The target was a bacterial DUF4844 domain-containing protein. Its site was a mostly helical surface, rich in acidic side chains and bordered by loops.

Target sequence: MTIPEKAISDLDLFKSASKFDQDTVRTFYPGLADPEVKPLLTDLINQSVDDFKEVAVSDQPTEKQFQEKISIGLSRFTPLQLDTEDRARVCAYYEELMDMVGLESSGGILNNWMYGFDPAP

Starting antibody Fv: VH: EVQLVESGGGLVQPGGSLRLSCAASGFTSDYNLMNWVRQAPGKGLEWVGQIDFNGKRETTHYAESVKGRFTISRDDSKNSLYLQMNSLKTEDTAVYYCARRDGEDGHLHIYWGQGTTVTVSS VL: DIVMTQTPLSLSVTPGQPASISCKSSQSLLFLREMNLLNWVLQKPGQSPQRLIYEASNRYSGVPDRFSGSGSGTDFTLKISRVEAEDVGVYYCMQVHFTLTFGQGTKLEIK

Structure prediction before any mutation:
Amino acid sequence: MTIPEKAISDLDLFKSASKFDQDTVRTFYPGLADPEVKPLLTDLINQSVDDFKEVAVSDQPTEKQFQEKISIGLSRFTPLQLDTEDRARVCAYYEELMDMVGLESSGGILNNWMYGFDPAP
Amino acid sequence: EVQLVESGGGLVQPGGSLRLSCAASGFTSDYNLMNWVRQAPGKGLEWVGQIDFNGKRETTHYAESVKGRFTISRDDSKNSLYLQMNSLKTEDTAVYYCARRDGEDGHLHIYWGQGTTVTVSS
Amino acid sequence: DIVMTQTPLSLSVTPGQPASISCKSSQSLLFLREMNLLNWVLQKPGQSPQRLIYEASNRYSGVPDRFSGSGSGTDFTLKISRVEAEDVGVYYCMQVHFTLTFGQGTKLEIK
Repeated sequence: MTIPEKAISDLDLFKSASKFDQDTVRTFYPGLADPEVKPLLTDLINQSVDDFKEVAVSDQPTEKQFQEKISIGLSRFTPLQLDTEDRARVCAYYEELMDMVGLESSGGILNNWMYGFDPAP
Repeated sequence: EVQLVESGGGLVQPGGSLRLSCAASGFTSDYNLMNWVRQAPGKGLEWVGQIDFNGKRETTHYAESVKGRFTISRDDSKNSLYLQMNSLKTEDTAVYYCARRDGEDGHLHIYWGQGTTVTVSS
Repeated sequence: DIVMTQTPLSLSVTPGQPASISCKSSQSLLFLREMNLLNWVLQKPGQSPQRLIYEASNRYSGVPDRFSGSGSGTDFTLKISRVEAEDVGVYYCMQVHFTLTFGQGTKLEIK
């Protein structure tokens, strides 16, 4: 797949941005159910930024490689037992990562994780 | 077979209290949202409130009309959902349904119970 | 809050004729660019709600193929290709994203 020219700079800017803040303007996100985990969850998102950068700079990046990184990234959140609103916010961040690298579909991985199904291959 | 069974309905005077139960069986997913929905005589369906079974912390939401008077709780060991109704008003008269949003094969499905009737009358 | 608006609020249909019900939501119900989180529900007289359609266009198991759903985003339609006597009742559209929000209902009667 062809990676957008700005992908790396967009990923770096995204990594520096504050995450899991209340956002009542564009999205209906009330902030974390447990504010104490904000640094941990932010770090987990930023690990997925690094995973996406690794694929984006590889010789022959594929959609499947990005989708595998989404699955790996989501698995880091699963043990935290986030509520539905926080899980939706996590999914929204992966949609932003997908846009930055030109990935059009998660292959159903986000929907399945969001609603508690096993991810489909 | 999956099943939702409501119970605990009855006749109560205004200002009184009543506790409804919903027993769930046959479901295999641990990720679900459980809802109470009511229907006043001759009226449409109205959402009452919800409890999230997915989170480490119980997250509840309530319709404005019942906030502060109704409390939703769960008992995971009995796979059961409860609605504690306090300070009941005549406008709370309705059939109360349990509705479960559950995952199945990558899709979201809604399951309905049969309902239990609450009558608030002096 | 999401507002669900149904039209018409009542229908009177001759058996064997088609019926169509519109549902509009105040916000897009398309989740993660893949799923329209809209259900259609039928409540027959004296009965609990029974599920018809999930994700805007998919029939639940056991629902006759004369029922079909369509639409995306904010505009949705339920169609019955040939109305039968057992189709009498009230039809609700319902958003299922986090909470549940219902349309006003559309009462279907046989002429």

Numbering ran sequentially along each chain, following no antibody scheme. Nothing was measured: the structures and binding effects were a prediction model's estimates, presumably sensible ones.

At the outset, CDR-H2 hydrogen-bonded to target Gln81, Asp83 and Thr84. CDR-L1 reached target Glu95, Asp99 and Asn111, and both chains leaned on target Tyr115.

## Round 1

With heavy-chain K56H + light-chain F31L, the design scored far below the start, which remained the incumbent. Heavy-chain Lys56 had shared a backbone hydrogen bond with target Gln81, and light-chain Phe31 had rested against target Met114 and Tyr115. The variant could not be placed reliably. Leucine may have covered that hydrophobic patch less well than an aromatic ring, but either change could have been responsible.

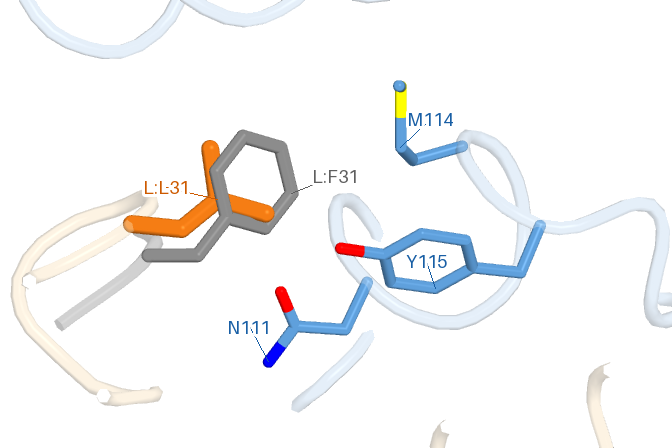
Light-chain F31L, with the old side chain in gray, the new in orange, and target Asn111, Met114 and Tyr115 in blue. Each close-up shows one of several predicted models, with close polar atoms joined by dashes; the discussion ignores those that don't recur across predictions.

## Round 2

Heavy-chain D105N + light-chain E34T + M35L was predicted to bind more tightly and became the incumbent. Light-chain Thr34 kept the glutamate's hydrogen bond to target Asn111 but not the one to Ser105. Light-chain Leu35, like the methionine, lay against target Asn111 and Tyr115. Heavy-chain Asn105 grazed target Asn112, Tyr115 and Gly116, where aspartate had made no consistent contact. Elsewhere, light-chain Leu32 traded target Glu95 for Met114. Shedding two negative charges plausibly suited this acidic target, although no single change could be credited.

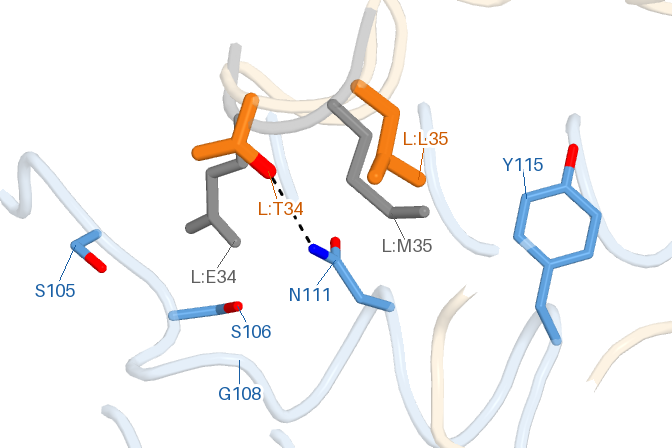
Light-chain E34T + M35L near target Ser105, Asn111 and Tyr115.

## Round 3

Heavy-chain Y31I + light-chain R33G scored far below the incumbent and was dropped. Heavy-chain Tyr31 had only brushed the target, whereas light-chain Arg33 had formed salt bridges with target Glu95 and Asp99 and a hydrogen bond to the Glu95 backbone. No trustworthy complex emerged. Glycine cannot form those salt bridges, which made it the likelier cause.

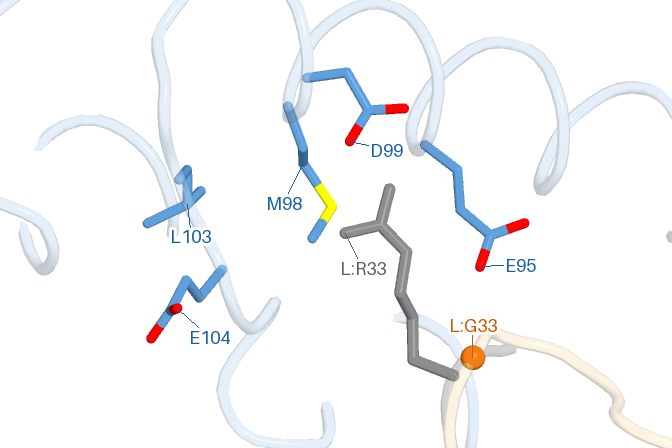
Light-chain R33G, overlaid on the earlier pose, beside target Glu95, Met98 and Asp99.

## Round 4

Predicted binding was about level after heavy-chain G55S + R57W + N105S, so the incumbent stayed. Heavy-chain Ser55 pressed against target Asp83, which glycine had only skimmed. Heavy-chain Trp57 lay on target Ala33 and Asp34 but lacked arginine's hydrogen bond to the Ala33 backbone, and heavy-chain Ser105 gave up asparagine's faint contacts. Small gains and losses may have cancelled.

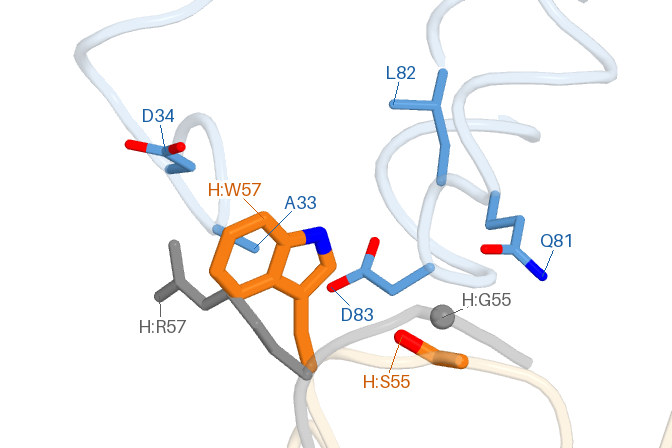
Heavy-chain G55S + R57W with target Ala33, Asp34 and Asp83.

## Round 5

Light-chain T34R + F98M was predicted to bind much more weakly and was set aside. Light-chain Thr34 had hydrogen-bonded to target Asn111, and light-chain Phe98 had covered target Thr84, Glu85 and Ala88. The new binding geometry was uncertain. A long arginine may have fitted poorly in threonine's place, or flexible methionine may have been a poor substitute for a flat ring against the helix.

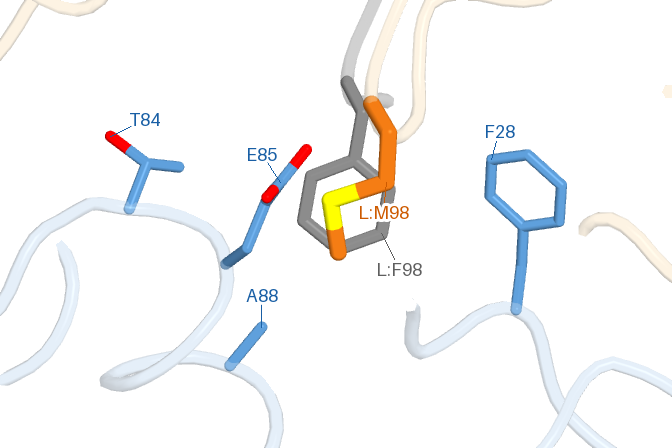
Light-chain F98M beside target Thr84, Glu85 and Ala88.

## Round 6

Pairing heavy-chain K56Y + light-chain L35M put the design far below the incumbent, which stood. Heavy-chain Lys56 had held target Gln81 through packing and a backbone hydrogen bond, while light-chain Leu35 had met target Asn111 and Tyr115. The variant had no dependable placement. Since the starting design had accommodated light-chain Met35, suspicion fell on heavy-chain position 56, also altered in round 1 but never alone.

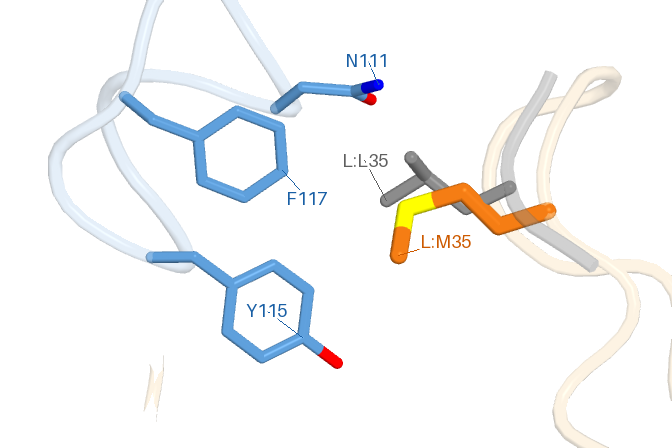
Light-chain L35M with target Asn111, Tyr115 and Phe117.

## Round 7

On its own, heavy-chain G103M scored far below the incumbent and was discarded. This CDR-H3 glycine had lightly touched target Tyr115 and Gly116, and with methionine the model found no convincing complex. The loop probably needed glycine's small size or its unusual backbone freedom.

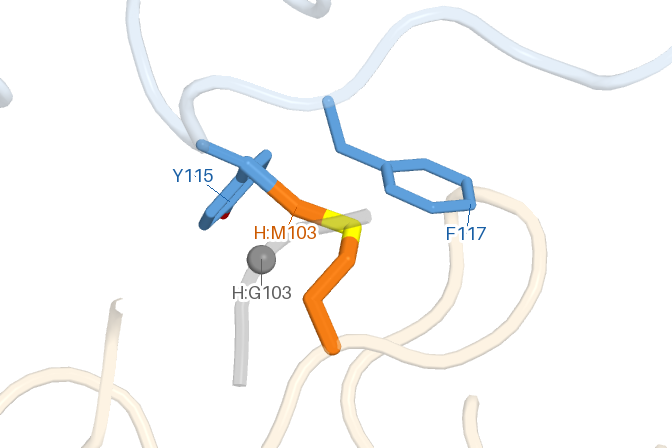
Heavy-chain G103M near target Tyr115 and Phe117.

## Round 8

For heavy-chain N54Y + light-chain R33Y + F98S, much weaker binding was predicted, and the incumbent was retained. Three interactions were put at risk: the hydrogen bond from heavy-chain Asn54 to target Thr84, the salt bridges of light-chain Arg33, and the helix packing of light-chain Phe98. Tyrosine carries no positive charge and serine offers little packing surface, but the variant's placement was unreliable and the costs could not be separated.

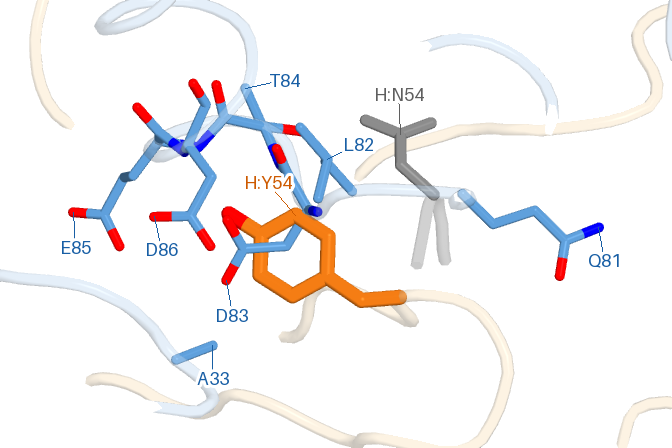
Heavy-chain N54Y, superposed on the earlier pose, near target Gln81, Asp83 and Thr84.

## Round 9

Heavy-chain R101K + G103S + L108F scored far below the incumbent and went no further. Heavy-chain Leu108 had sat against target Tyr115, which heavy-chain Arg101 and Gly103 had merely grazed. The new contacts could not be established. Losing the glycine was a plausible cause after round 7, though the larger phenylalanine might also have crowded the tyrosine.

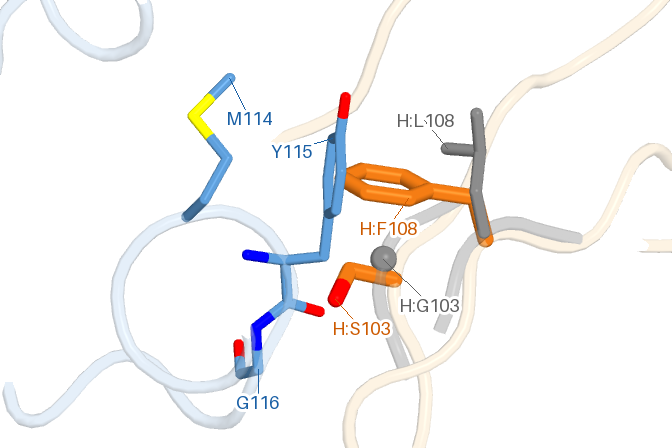
Heavy-chain G103S + L108F, laid onto the earlier pose, with target Met114, Tyr115 and Gly116.

## Round 10

Heavy-chain G55P + I110V scored above the incumbent and replaced it. Heavy-chain Gly55 had skimmed target Gln81, Leu82 and Asp83. Proline made no lasting contact, nor did either residue at heavy-chain position 110. Heavy-chain Arg57 even lost its hydrogen bond to target Ala33, and light-chain Phe98 its contact with target Ala88. The contacts did not explain the gain, though proline may have stiffened CDR-H2 in a useful shape.

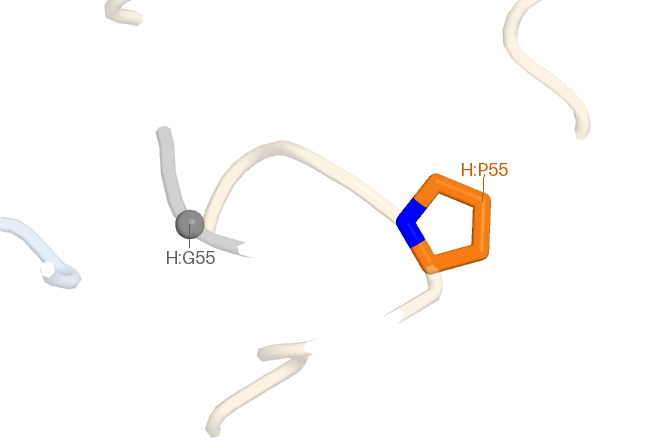
Heavy-chain G55P, with the old binder laid onto the new pose and no target residue close enough to draw.

## Round 11

With heavy-chain R101M, the design was predicted to bind more tightly, and the change was kept. Arginine had made glancing contact with target Thr84 and Tyr115, while methionine had no steady partner. Heavy-chain Tyr31 shifted from target Arg87 to Thr84, and heavy-chain Asn54 gained packing against target Asp83. The benefit seemed indirect: perhaps a neutral side chain was easier to bury among the loops.

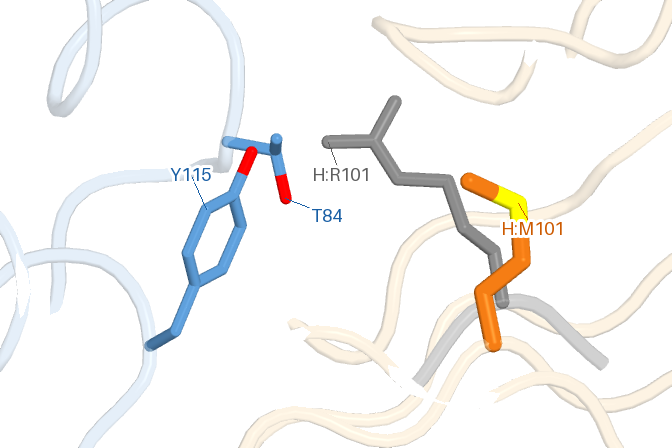
Heavy-chain R101M with target Thr84 and Tyr115.

## Round 12

Heavy-chain R57M scored above the incumbent and was carried forward. In the incumbent's model, arginine had lain against target Ala33 and again hydrogen-bonded to its backbone. Methionine only brushed target Ala33 and Asp83, so the contacts did not account for the improvement. Arginine's hydrogen bond was evidently dispensable, consistent with round 4.

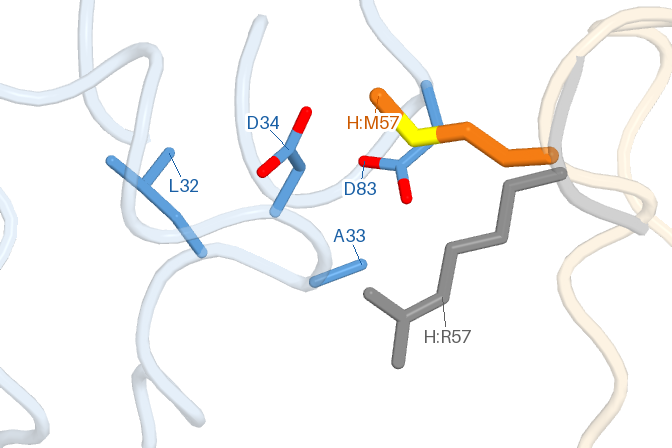
Heavy-chain R57M near target Ala33, Asp34 and Asp83.

## Round 13

Light-chain R33L was predicted to bind far more weakly, leaving the incumbent in place. Leucine still touched and hydrogen-bonded to target Glu95, but arginine's salt bridges to Glu95 and Asp99 and its packing against Met98 were gone. Farther off, heavy-chain Asn105 and Gly106 lost backbone hydrogen bonds with target Tyr115, and heavy-chain Asp30 left target Phe117. This lone change suggested that the charge pairing anchored the wider interface, in keeping with rounds 3 and 8.

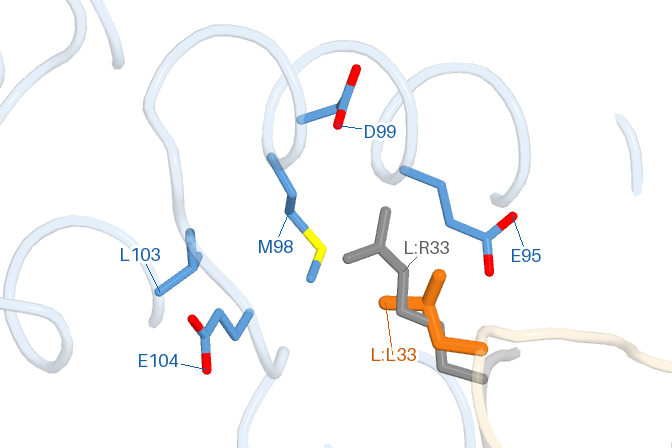
Light-chain R33L beside target Glu95, Met98 and Asp99.

## Round 14

The variant carrying heavy-chain G106R + L108F scored far below the incumbent and was not adopted. Both original residues had held target Tyr115, glycine through a backbone hydrogen bond and leucine through its side chain. The model could not settle on a complex. Added bulk may have disrupted this close approach, but neither change was tested alone.

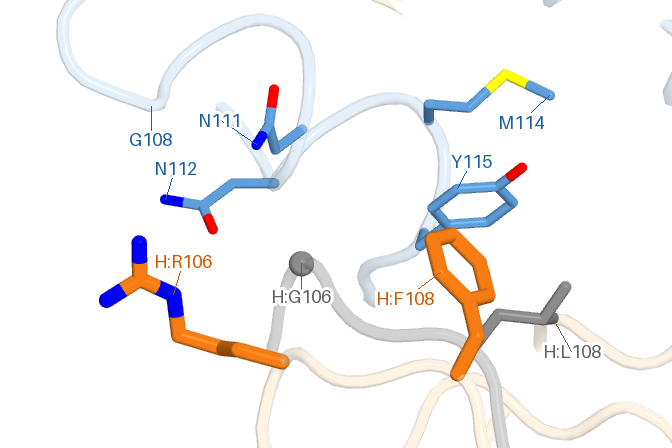
Heavy-chain G106R + L108F, overlaid on the earlier pose, near target Asn111, Asn112, Met114 and Tyr115.

## The resulting design

The best design came from round 12 and scored far above the start. It carried heavy-chain G55P + R57M + R101M + D105N + I110V and light-chain E34T + M35L.

Final sequences: VH: EVQLVESGGGLVQPGGSLRLSCAASGFTSDYNLMNWVRQAPGKGLEWVGQIDFNPKMETTHYAESVKGRFTISRDDSKNSLYLQMNSLKTEDTAVYYCARMDGENGHLHVYWGQGTTVTVSS VL: DIVMTQTPLSLSVTPGQPASISCKSSQSLLFLRTLNLLNWVLQKPGQSPQRLIYEASNRYSGVPDRFSGSGSGTDFTLKISRVEAEDVGVYYCMQVHFTLTFGQGTKLEIK

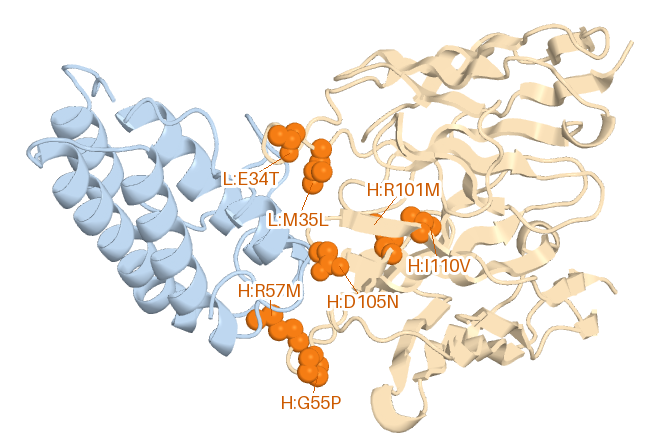
The whole final complex, with the target in pale blue, the binder in pale orange and side chains that differ from the start as orange spheres.

## What the target wanted

The predictions favored a binder that held three patches. At target Glu95 and Asp99, they called for the long, positive side chain of light-chain Arg33. Around target Met114 and Tyr115, they favored aromatic and aliphatic packing from light-chain Phe31, Leu32 and Leu35 and heavy-chain Tyr31 and Leu108. Heavy-chain residues 104 to 106 added backbone hydrogen bonds there, and small, polar light-chain Thr34 held nearby target Asn111. Along target Gln81 to Glu85, the best design used hydrogen bonds from heavy-chain Asp52, Asn54, Thr59 and His61, beside the ring of light-chain Phe98.

Positive charge was not favored everywhere, despite the acidic target: methionine scored above arginine at heavy-chain positions 57 and 101, where the replaced residues had no salt bridge to the target at the time. The clearest things to avoid were removing light-chain Arg33 and putting a large side chain at heavy-chain Gly103. On the weaker evidence of combined changes, the predictions also discouraged extra bulk at heavy-chain positions 106 and 108, rings at heavy-chain position 56, and loss of the rings at light-chain positions 31 and 98.